The binder covers a face of its target built mostly from helices, with a short loop at one edge. Greasy and aromatic side chains sit there beside charged ones, acidic and basic, so a partner has to satisfy both. The target is a DUF2564 family protein from Bacillaceae, and the sequence shown may be one domain of it. The binder is a nanobody, a single antibody domain that makes contact through its CDR loops and some of its framework. All structures here are modelled, and all binding outcomes are computed, not measured.

Target sequence: MDKFSNEEVTTGYNDLKQVEVSIQSAQKMIGTATMSMSPQQLEEATNALNDAKAQLQSAKAHGTGVDEQFLQQCMQSIQTCEQQLTEAKR

Starting nanobody: QVQLQESGGGLVQAGGSLRLSCVASGRPVSDLNNVWFRQAPGKERKFVAAILSQKIVHAESVKGRFTISRDNAKNTVHLQMNSLKPEDTAVYYCHSDTTNGEEEYWGKGTQVTVSS

Modelled complex:
Amino acid sequence: MDKFSNEEVTTGYNDLKQVEVSIQSAQKMIGTATMSMSPQQLEEATNALNDAKAQLQSAKAHGTGVDEQFLQQCMQSIQTCEQQLTEAKR
Amino acid sequence: QVQLQESGGGLVQAGGSLRLSCVASGRPVSDLNNVWFRQAPGKERKFVAAILSQKIVHAESVKGRFTISRDNAKNTVHLQMNSLKPEDTAVYYCHSDTTNGEEEYWGKGTQVTVSS
Repeated sequence: MDKFSNEEVTTGYNDLKQVEVSIQSAQKMIGTATMSMSPQQLEEATNALNDAKAQLQSAKAHGTGVDEQFLQQCMQSIQTCEQQLTEAKR
Repeated sequence: QVQLQESGGGLVQAGGSLRLSCVASGRPVSDLNNVWFRQAPGKERKFVAAILSQKIVHAESVKGRFTISRDNAKNTVHLQMNSLKPEDTAVYYCHSDTTNGEEEYWGKGTQVTVSS
């Protein structure tokens, strides 16, 4: 079967994917910065975490039509990243 | 190359249950995001449920009634559908993709019809 052209009807799912991408990017950059203890990498990880927070807020504002459990899991992942980054900056 | 094949659709009375399966070949389902979409006649395709990078999400309209899961040993994704309503009538499509958007795969769909 040919794939339907579905860009309009999959927008909410794409928003969820973008949130997950941003969280995974922040997690990876925090891991790298923690290993190196580089001030530059800590700043880059902080920027990635802020981007993930912005993506989550955008998804919530768009009313993705998804249950709250996924959004809570994302919030918890971000909170964990915040704790790890704070510890690494000491 | 990934191929997806849905099964388990059919005719069921309102209040009933169905279990959809999507068998994948070519890659482990655990390496991909696993998604169900549905399309009612004359309507646009809509998101139903996903396993997105280990996180499970369901559309609000099916929360509490549908459950997505997967069986890695059989390389299969399932959608358990309970408390079915006539508005759940649609063709259900299995979808797999990578989060970076470089790969995506669609099944041919399986018809679910819920009569009152």

Residues are numbered straight along each chain, not by an antibody scheme. In the starting model, the binder's second loop, CDR2, lies over the target's helices. Its Leu52 packs among Leu16, Lys17, Glu20 and Phe70, and its Lys55 pairs with the acidic Glu20. Binder Val35 and Phe37 rest on target Tyr13, while Asp97 in CDR3 reaches Tyr13 and Lys17. At the edge, binder His58 and Glu60 make backbone hydrogen bonds to the target loop at Asp67 and Gly65. Each round changes one binder residue in the best design so far.

The first mutation is leucine 52 to glutamate, in CDR2. Predicted binding is much weaker, so the starting design stays in hand. Leu52 packs on Leu16, Lys17, Glu20 and Phe70 of the target. With Glu52 the model can't settle on a placement for the nanobody. A likely reason is that a charged side chain is a poor replacement for a greasy one in this pocket, especially near the acidic Glu20.

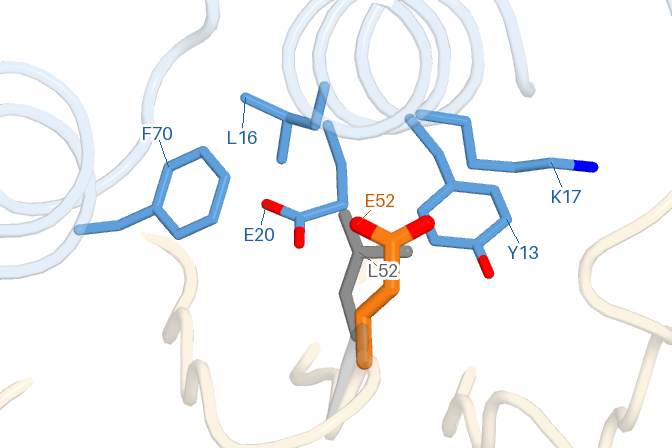
Leucine 52 (gray) to glutamate (orange), laid onto the earlier design's pose, with target Tyr13, Leu16, Lys17, Glu20 and Phe70 in blue. Here and below, any dashes link polar atoms that lie close in one sampled model; the text counts only contacts that most of the models share.

Next comes lysine 55 to arginine, also in CDR2. This version is expected to be a stronger binder, and it becomes the best design so far. Lys55 forms a salt bridge with target Glu20 and packs on Phe70, Gln73 and Cys74. Arg55 keeps all of that and adds a hydrogen bond to Ser77, while its backbone bonds to Glu20. Arginine is positive like lysine but has more hydrogen-bonding groups, which probably helps it serve Glu20 and Ser77 together.

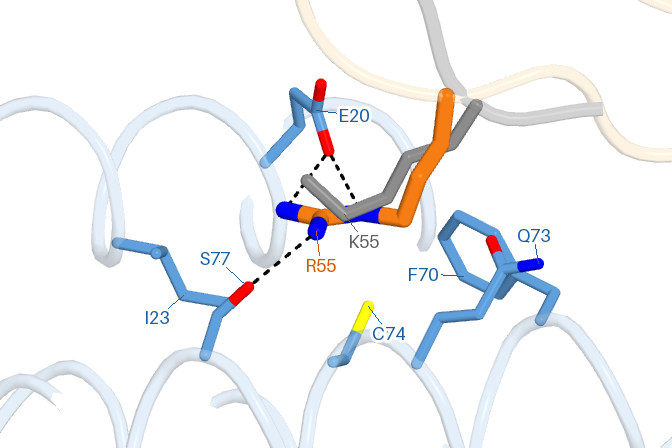
Lysine 55 to arginine, with target Glu20, Ile23, Phe70, Gln73, Cys74 and Ser77.

The following round takes serine 53 to aspartate, one step along the same loop from Leu52. Computed binding goes down, and the Arg55 design is kept. Ser53 hydrogen-bonds to target Glu20 and Gln24, and its backbone also bonds to Glu20. Asp53 holds on to Gln24 but sets a negative charge close to negative Glu20. Repulsion between the two acids is the plausible cost.

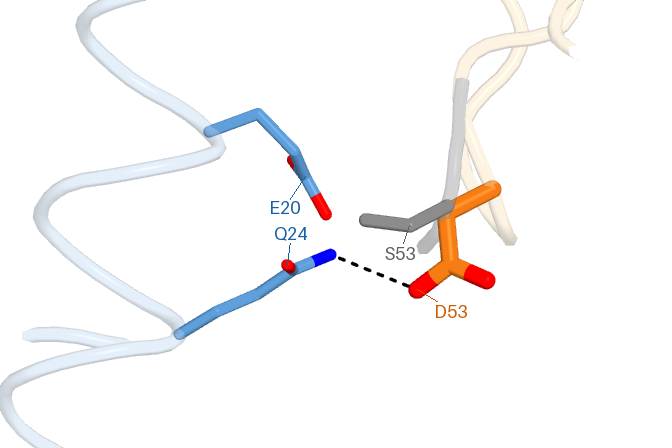
Serine 53 to aspartate, with target Glu20 and Gln24.

Now glutamine 54 to glutamate. The mutant is less likely to bind, by the model, and is not carried forward. Gln54 packs on target Glu20 and Gln24, hydrogen-bonds to Gln27, and bonds to Glu20 through its backbone. Glu54 has no lasting contact with the target. The two side chains are nearly the same size, so the new negative charge in an area that already holds Glu20 is the likely problem.

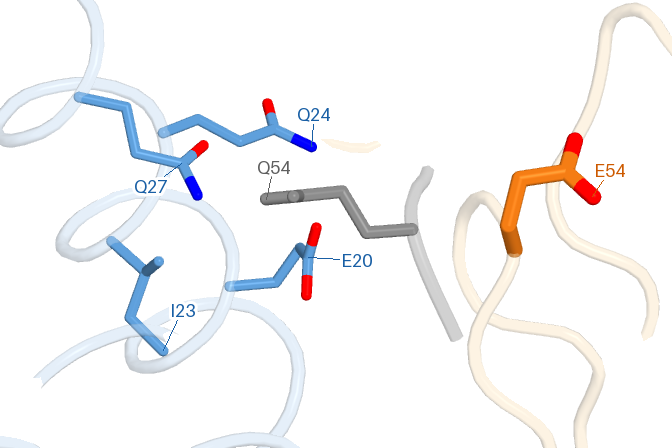
Glutamine 54 to glutamate, with target Glu20, Ile23, Gln24 and Gln27.

The next mutation is asparagine 33 to lysine, in CDR1. It is expected to hurt binding, so the Arg55 design remains the one to beat. Asn33 only brushes target Tyr13 and Lys17. Lys33 finds no stable partner, and nearby the binder's Asp97 loses its hydrogen bond to Tyr13 and its packing there. A second positive charge near Lys17 may be what disturbs this corner.

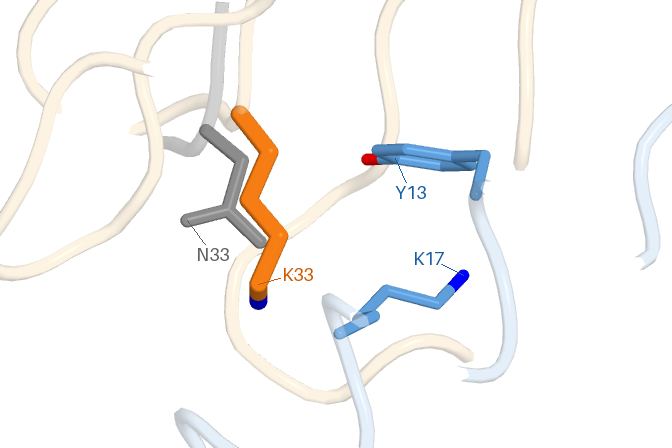
Asparagine 33 to lysine, with target Tyr13 and Lys17.

Position 52 returns with leucine 52 to serine. The result is a much weaker predicted binder, and Leu52 stays. In the best design so far, Leu52 packs on target Leu16, Glu20 and Phe70. Ser52 leaves the model without a trustworthy arrangement of the two proteins. Serine carries no charge, so repulsion can't be the reason here; it is small and polar, and probably can't fill the greasy space that leucine occupies.

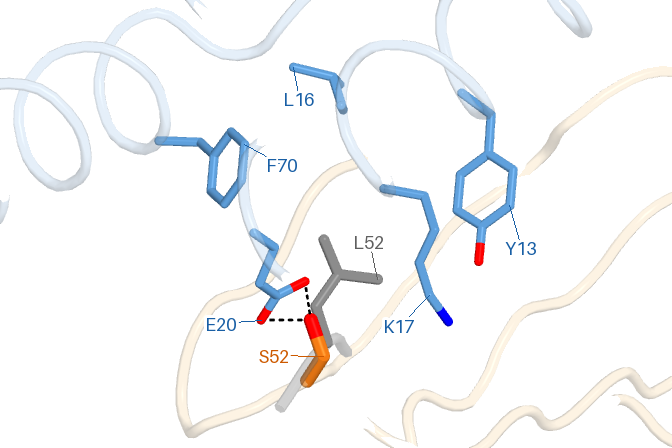
Leucine 52 to serine, with target Tyr13, Leu16, Lys17, Glu20 and Phe70.

Valine 35 to isoleucine is a small enlargement in CDR1. Predicted binding is weaker, and Val35 is retained. Both side chains pack on target Tyr13, and the only contact that disappears is a distant one, between binder Gln54 and target Gln24. The contact list says little about the cause. Isoleucine is one carbon larger than valine, and there may be no room for it.

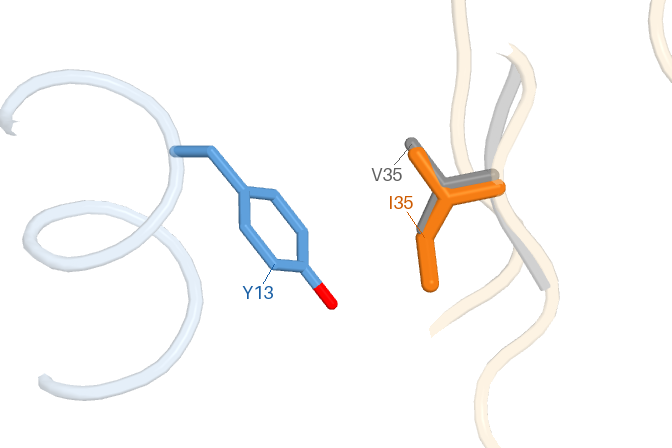
Valine 35 to isoleucine, with target Tyr13.

Glutamine 54 to serine gives that position a second test. By the model, this variant is less likely to bind, and Gln54 is kept. Its contacts with target Glu20, Gln24 and Gln27 all go, and Ser54 makes no lasting ones instead. Serine is neutral but short, so it probably can't reach what glutamine reaches. Elsewhere, Ser53 loses a hydrogen bond to Glu20 and Arg55 its packing on Gln73.

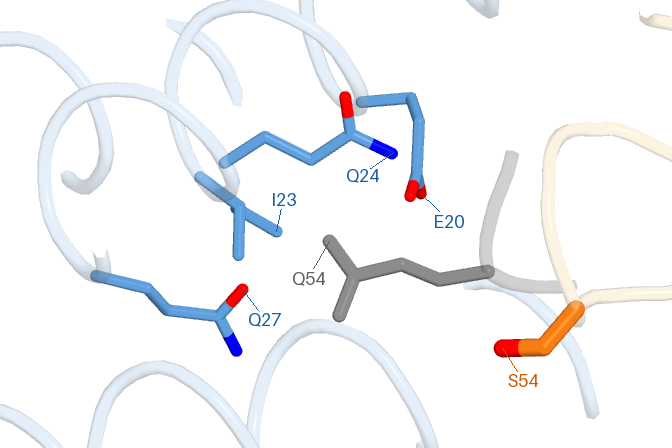
Glutamine 54 to serine, with target Glu20, Ile23, Gln24 and Gln27.

In the next round, alanine 50 to leucine puts a larger greasy side chain at the start of CDR2. Computed binding goes down, and Ala50 stays. Ala50 scarcely meets target Tyr13, whereas Leu50 packs on it. Binder Phe47 and Leu52 also gain packing, on Gly12 and Lys17, while Gln54 loses its contacts with Glu20 and Gln24. More contact does not mean better predicted binding here; the added bulk may be pushing the loop out of its preferred place.

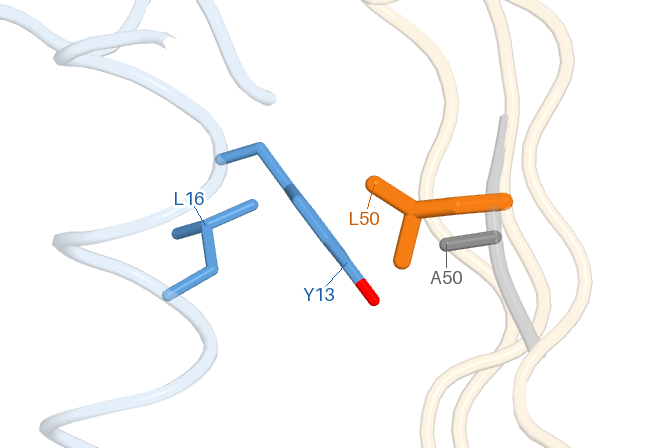
Alanine 50 to leucine, with target Tyr13 and Leu16.

Leucine 52 to isoleucine follows. The model sees about the same binding strength, so the best design so far doesn't change. Ile52 packs on target Leu16, Glu20 and Phe70 as Leu52 does, and also on Tyr13. Arg55 gains a hydrogen bond to the backbone of Gln73. Gln54 loses the same Glu20 and Gln24 contacts as it did with Leu50, so those losses alone needn't be costly. Isoleucine is as greasy as leucine and similar in size, which fits the even result.

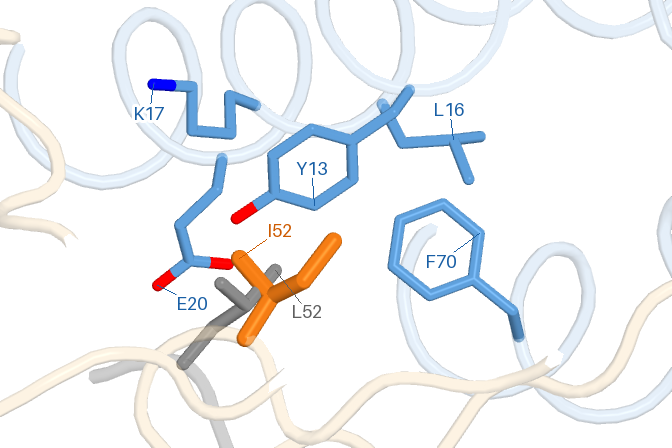
Leucine 52 to isoleucine, with target Tyr13, Leu16, Lys17, Glu20 and Phe70.

Arginine 55 to leucine now tests the residue gained earlier. It is expected to be a much weaker binder, and Arg55 stays. Leu55 still packs on target Glu20, Phe70 and Gln73, but the salt bridge with Glu20 and the hydrogen bond to Ser77 are gone, as is packing on Cys74. Leucine has no charge to offer Glu20, and that is probably the main loss.

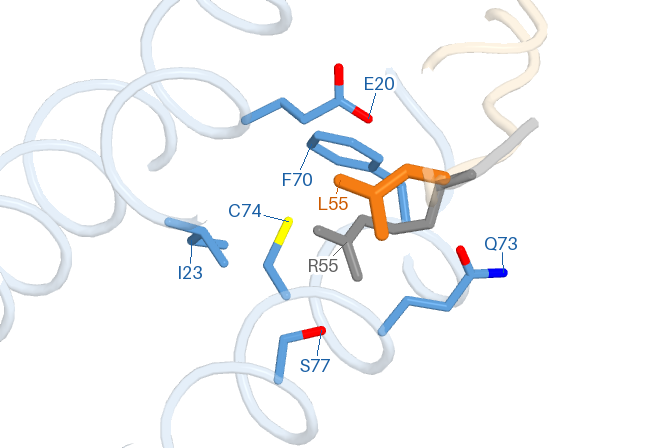
Arginine 55 to leucine, with target Glu20, Ile23, Phe70, Gln73, Cys74 and Ser77.

Serine 53 to alanine strips one hydroxyl group from CDR2. Predicted binding is essentially level, and the serine version is kept. Ser53 hydrogen-bonds to target Glu20 and Gln24; Ala53 merely grazes them. So those hydrogen bonds seem to contribute little by themselves. Alanine is small and uncharged, and it brings none of the repulsion suspected with aspartate.

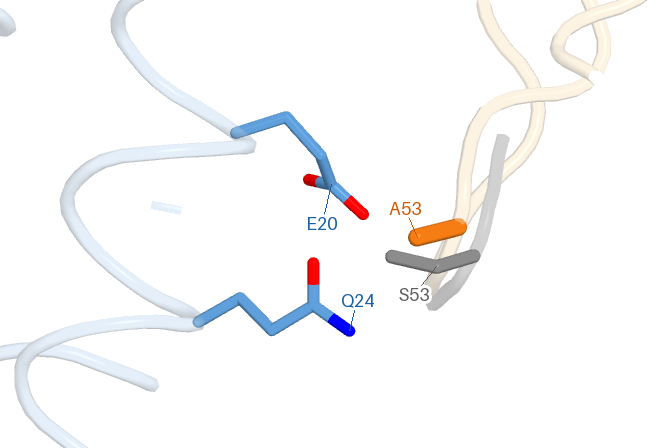
Serine 53 to alanine, with target Glu20 and Gln24.

Over in CDR3, the mutation is aspartate 97 to valine. Predicted binding is much weaker, and Asp97 remains. Asp97 hydrogen-bonds to target Tyr13, packs on it, and forms a salt bridge with Lys17. With Val97, the model gives no dependable picture of the complex. Valine can neither pair with a positive charge nor hydrogen-bond through its side chain, so Lys17 and Tyr13 probably lose their partner.

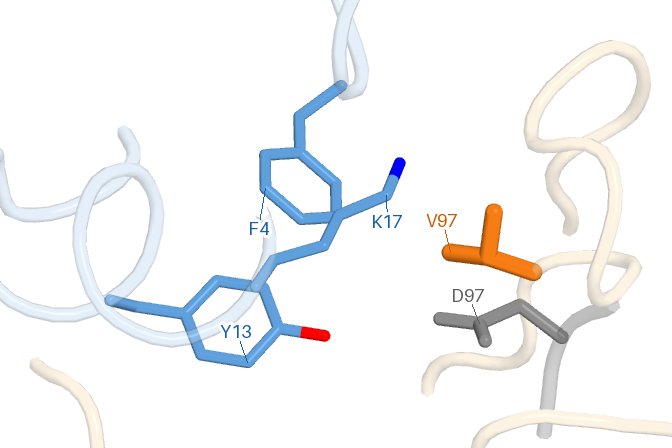
Aspartate 97 to valine, with target Phe4, Tyr13 and Lys17.

Valine 57 to glycine removes a whole side chain near the end of CDR2. The mutation is expected to help, and the design with Arg55 and Gly57 becomes the best so far. Val57 packs on target Leu16, Val66 and Phe70, while Gly57 only skims the last two. Ala50 now packs on Tyr13, but Arg55 loses its packing on Gln73. On balance, the contacts don't explain the gain.

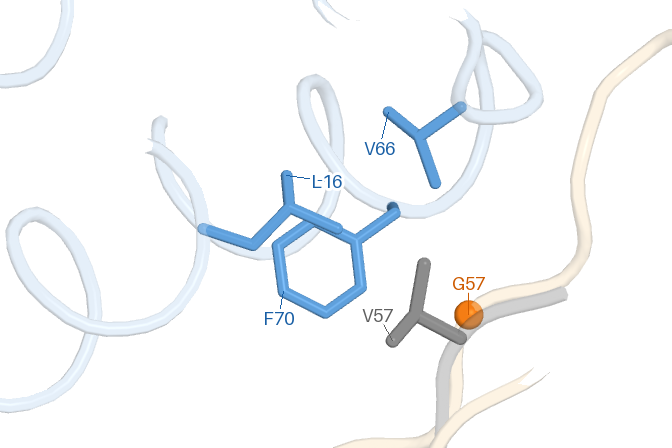
Valine 57 to glycine, with target Leu16, Val66 and Phe70.

The next round takes valine 35 to phenylalanine, in CDR1. By the model, it is far less likely to bind, and Val35 stays. Val35 packs on target Tyr13, but with Phe35 no convincing placement emerges. An aromatic ring might look like a good match for tyrosine, yet phenylalanine is much larger than valine. Crowding is the likely trouble, in line with the isoleucine result.

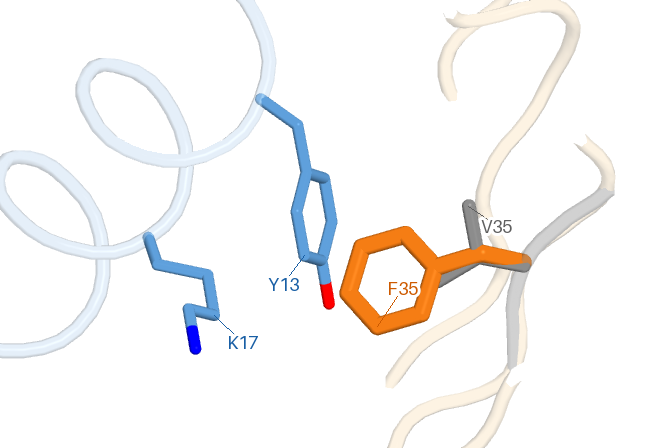
Valine 35 to phenylalanine, laid onto the earlier design's pose, with target Tyr13 and Lys17.

Threonine 99 to asparagine is a polar-for-polar swap in CDR3. Computed binding goes up, and Asn99 joins Arg55 and Gly57 in the best design so far. Both Thr99 and Asn99 pack on target Val21. The neighboring binder residue, Thr98, gains a backbone hydrogen bond to Lys17, while Ser53 gives up a hydrogen bond to Glu20. The new bond beside Asn99 may account for part of the gain, though the evidence is thin.

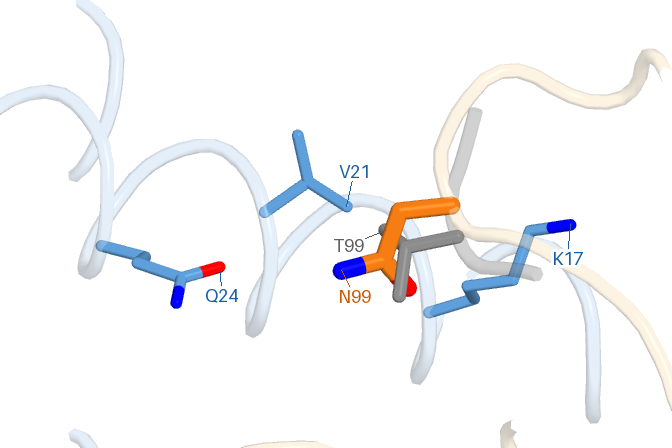
Threonine 99 to asparagine, with target Lys17, Val21 and Gln24.

Isoleucine 56 to asparagine comes next, between Arg55 and Gly57. The variant is expected to be a much weaker binder, and Ile56 is retained. Ile56 barely meets target Phe70, and with Asn56 the model loses its grip on how the proteins fit together. So slight a contact can't explain so large a drop. Perhaps the greasy side chain matters within the nanobody itself, but the contacts don't show that.

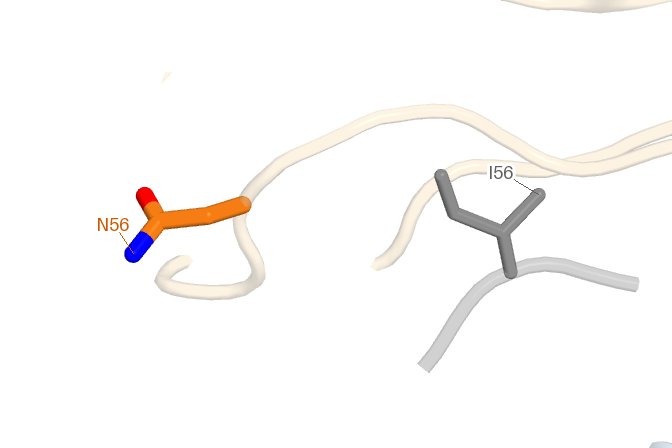
Isoleucine 56 to asparagine, laid onto the earlier design's pose, with no target residue close enough to draw.

Serine 53 to glycine revisits that position in the newer design. Predicted binding is much weaker, and Ser53 stays. Ser53 packs on target Glu20 and bonds to it through its backbone; Gly53 hardly touches Glu20 or Gln24. Gln54 also loses its backbone bond to Glu20 and its hydrogen bond to Gln27, and Phe47 its packing on Val66. Alanine came out level, though in an earlier design, so the missing hydroxyl is an unlikely culprit. Glycine's extra flexibility may loosen the loop.

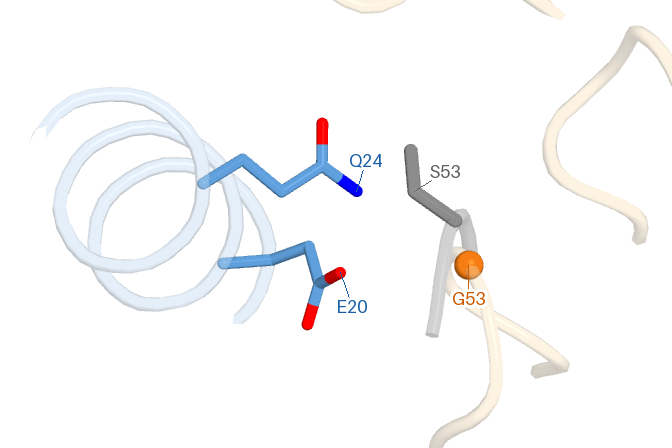
Serine 53 to glycine, with target Glu20 and Gln24.

Histidine 58 to tyrosine sits at the edge of the interface. The model calls it about even, and His58 is kept. The backbone pairing with target Asp67 survives, and Tyr58 adds another hydrogen bond to Asp67, also from its backbone. Since the backbone does the work in both versions, the side chain may matter little here.

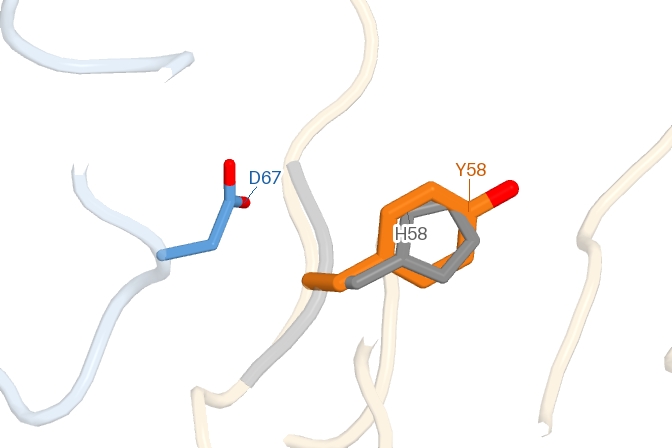
Histidine 58 to tyrosine, with target Asp67.

The overall best is therefore the design with Arg55, Gly57 and Asn99. Its predicted binding is far stronger than the start's, and the model is confident of its interface.

Final nanobody: QVQLQESGGGLVQAGGSLRLSCVASGRPVSDLNNVWFRQAPGKERKFVAAILSQRIGHAESVKGRFTISRDNAKNTVHLQMNSLKPEDTAVYYCHSDTNNGEEEYWGKGTQVTVSS

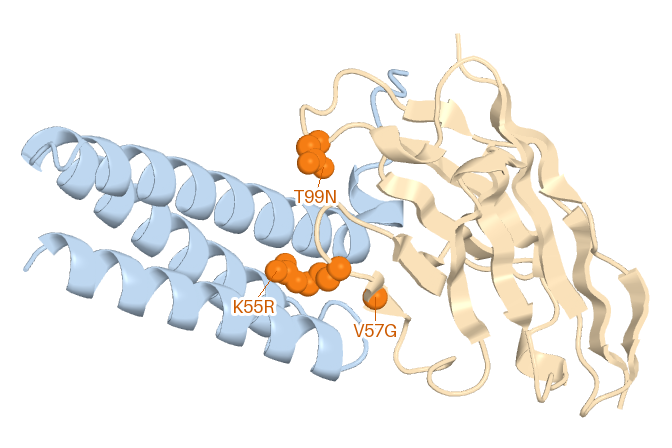
The whole final complex, with the target in pale blue, the binder in pale orange and the changed side chains as orange spheres.

So what does this target want from a binder? The predictions favor a greasy residue at position 52, leucine or isoleucine, against Leu16 and Phe70; glutamate and serine both fare badly. At 55 they favor a positive charge facing Glu20, with arginine ahead of lysine and leucine far behind. At 97, aspartate suits Tyr13 and Lys17, and valine does not.

Around these, fit matters. Position 35 favors valine over anything larger tried, and position 50 prefers alanine to leucine. Position 53 accepts serine or alanine, but not aspartate or glycine. Position 54 wants glutamine, which is both long and neutral: glutamate and serine each lack one of those qualities. At 33, asparagine is better than lysine, so extra positive charge near Lys17 is best avoided, as is extra negative charge near Glu20.

Some preferences come without a clear reason. Glycine is favored over valine at 57, and isoleucine over asparagine at 56, but the contacts explain neither. Asparagine is favored over threonine at 99, with only a modest clue from its neighbor. At 58, histidine and tyrosine come out level, and the backbone bond to Asp67 is what both share. The broader lesson is that matching charge and filling greasy space count for more, in these predictions, than simply adding contacts.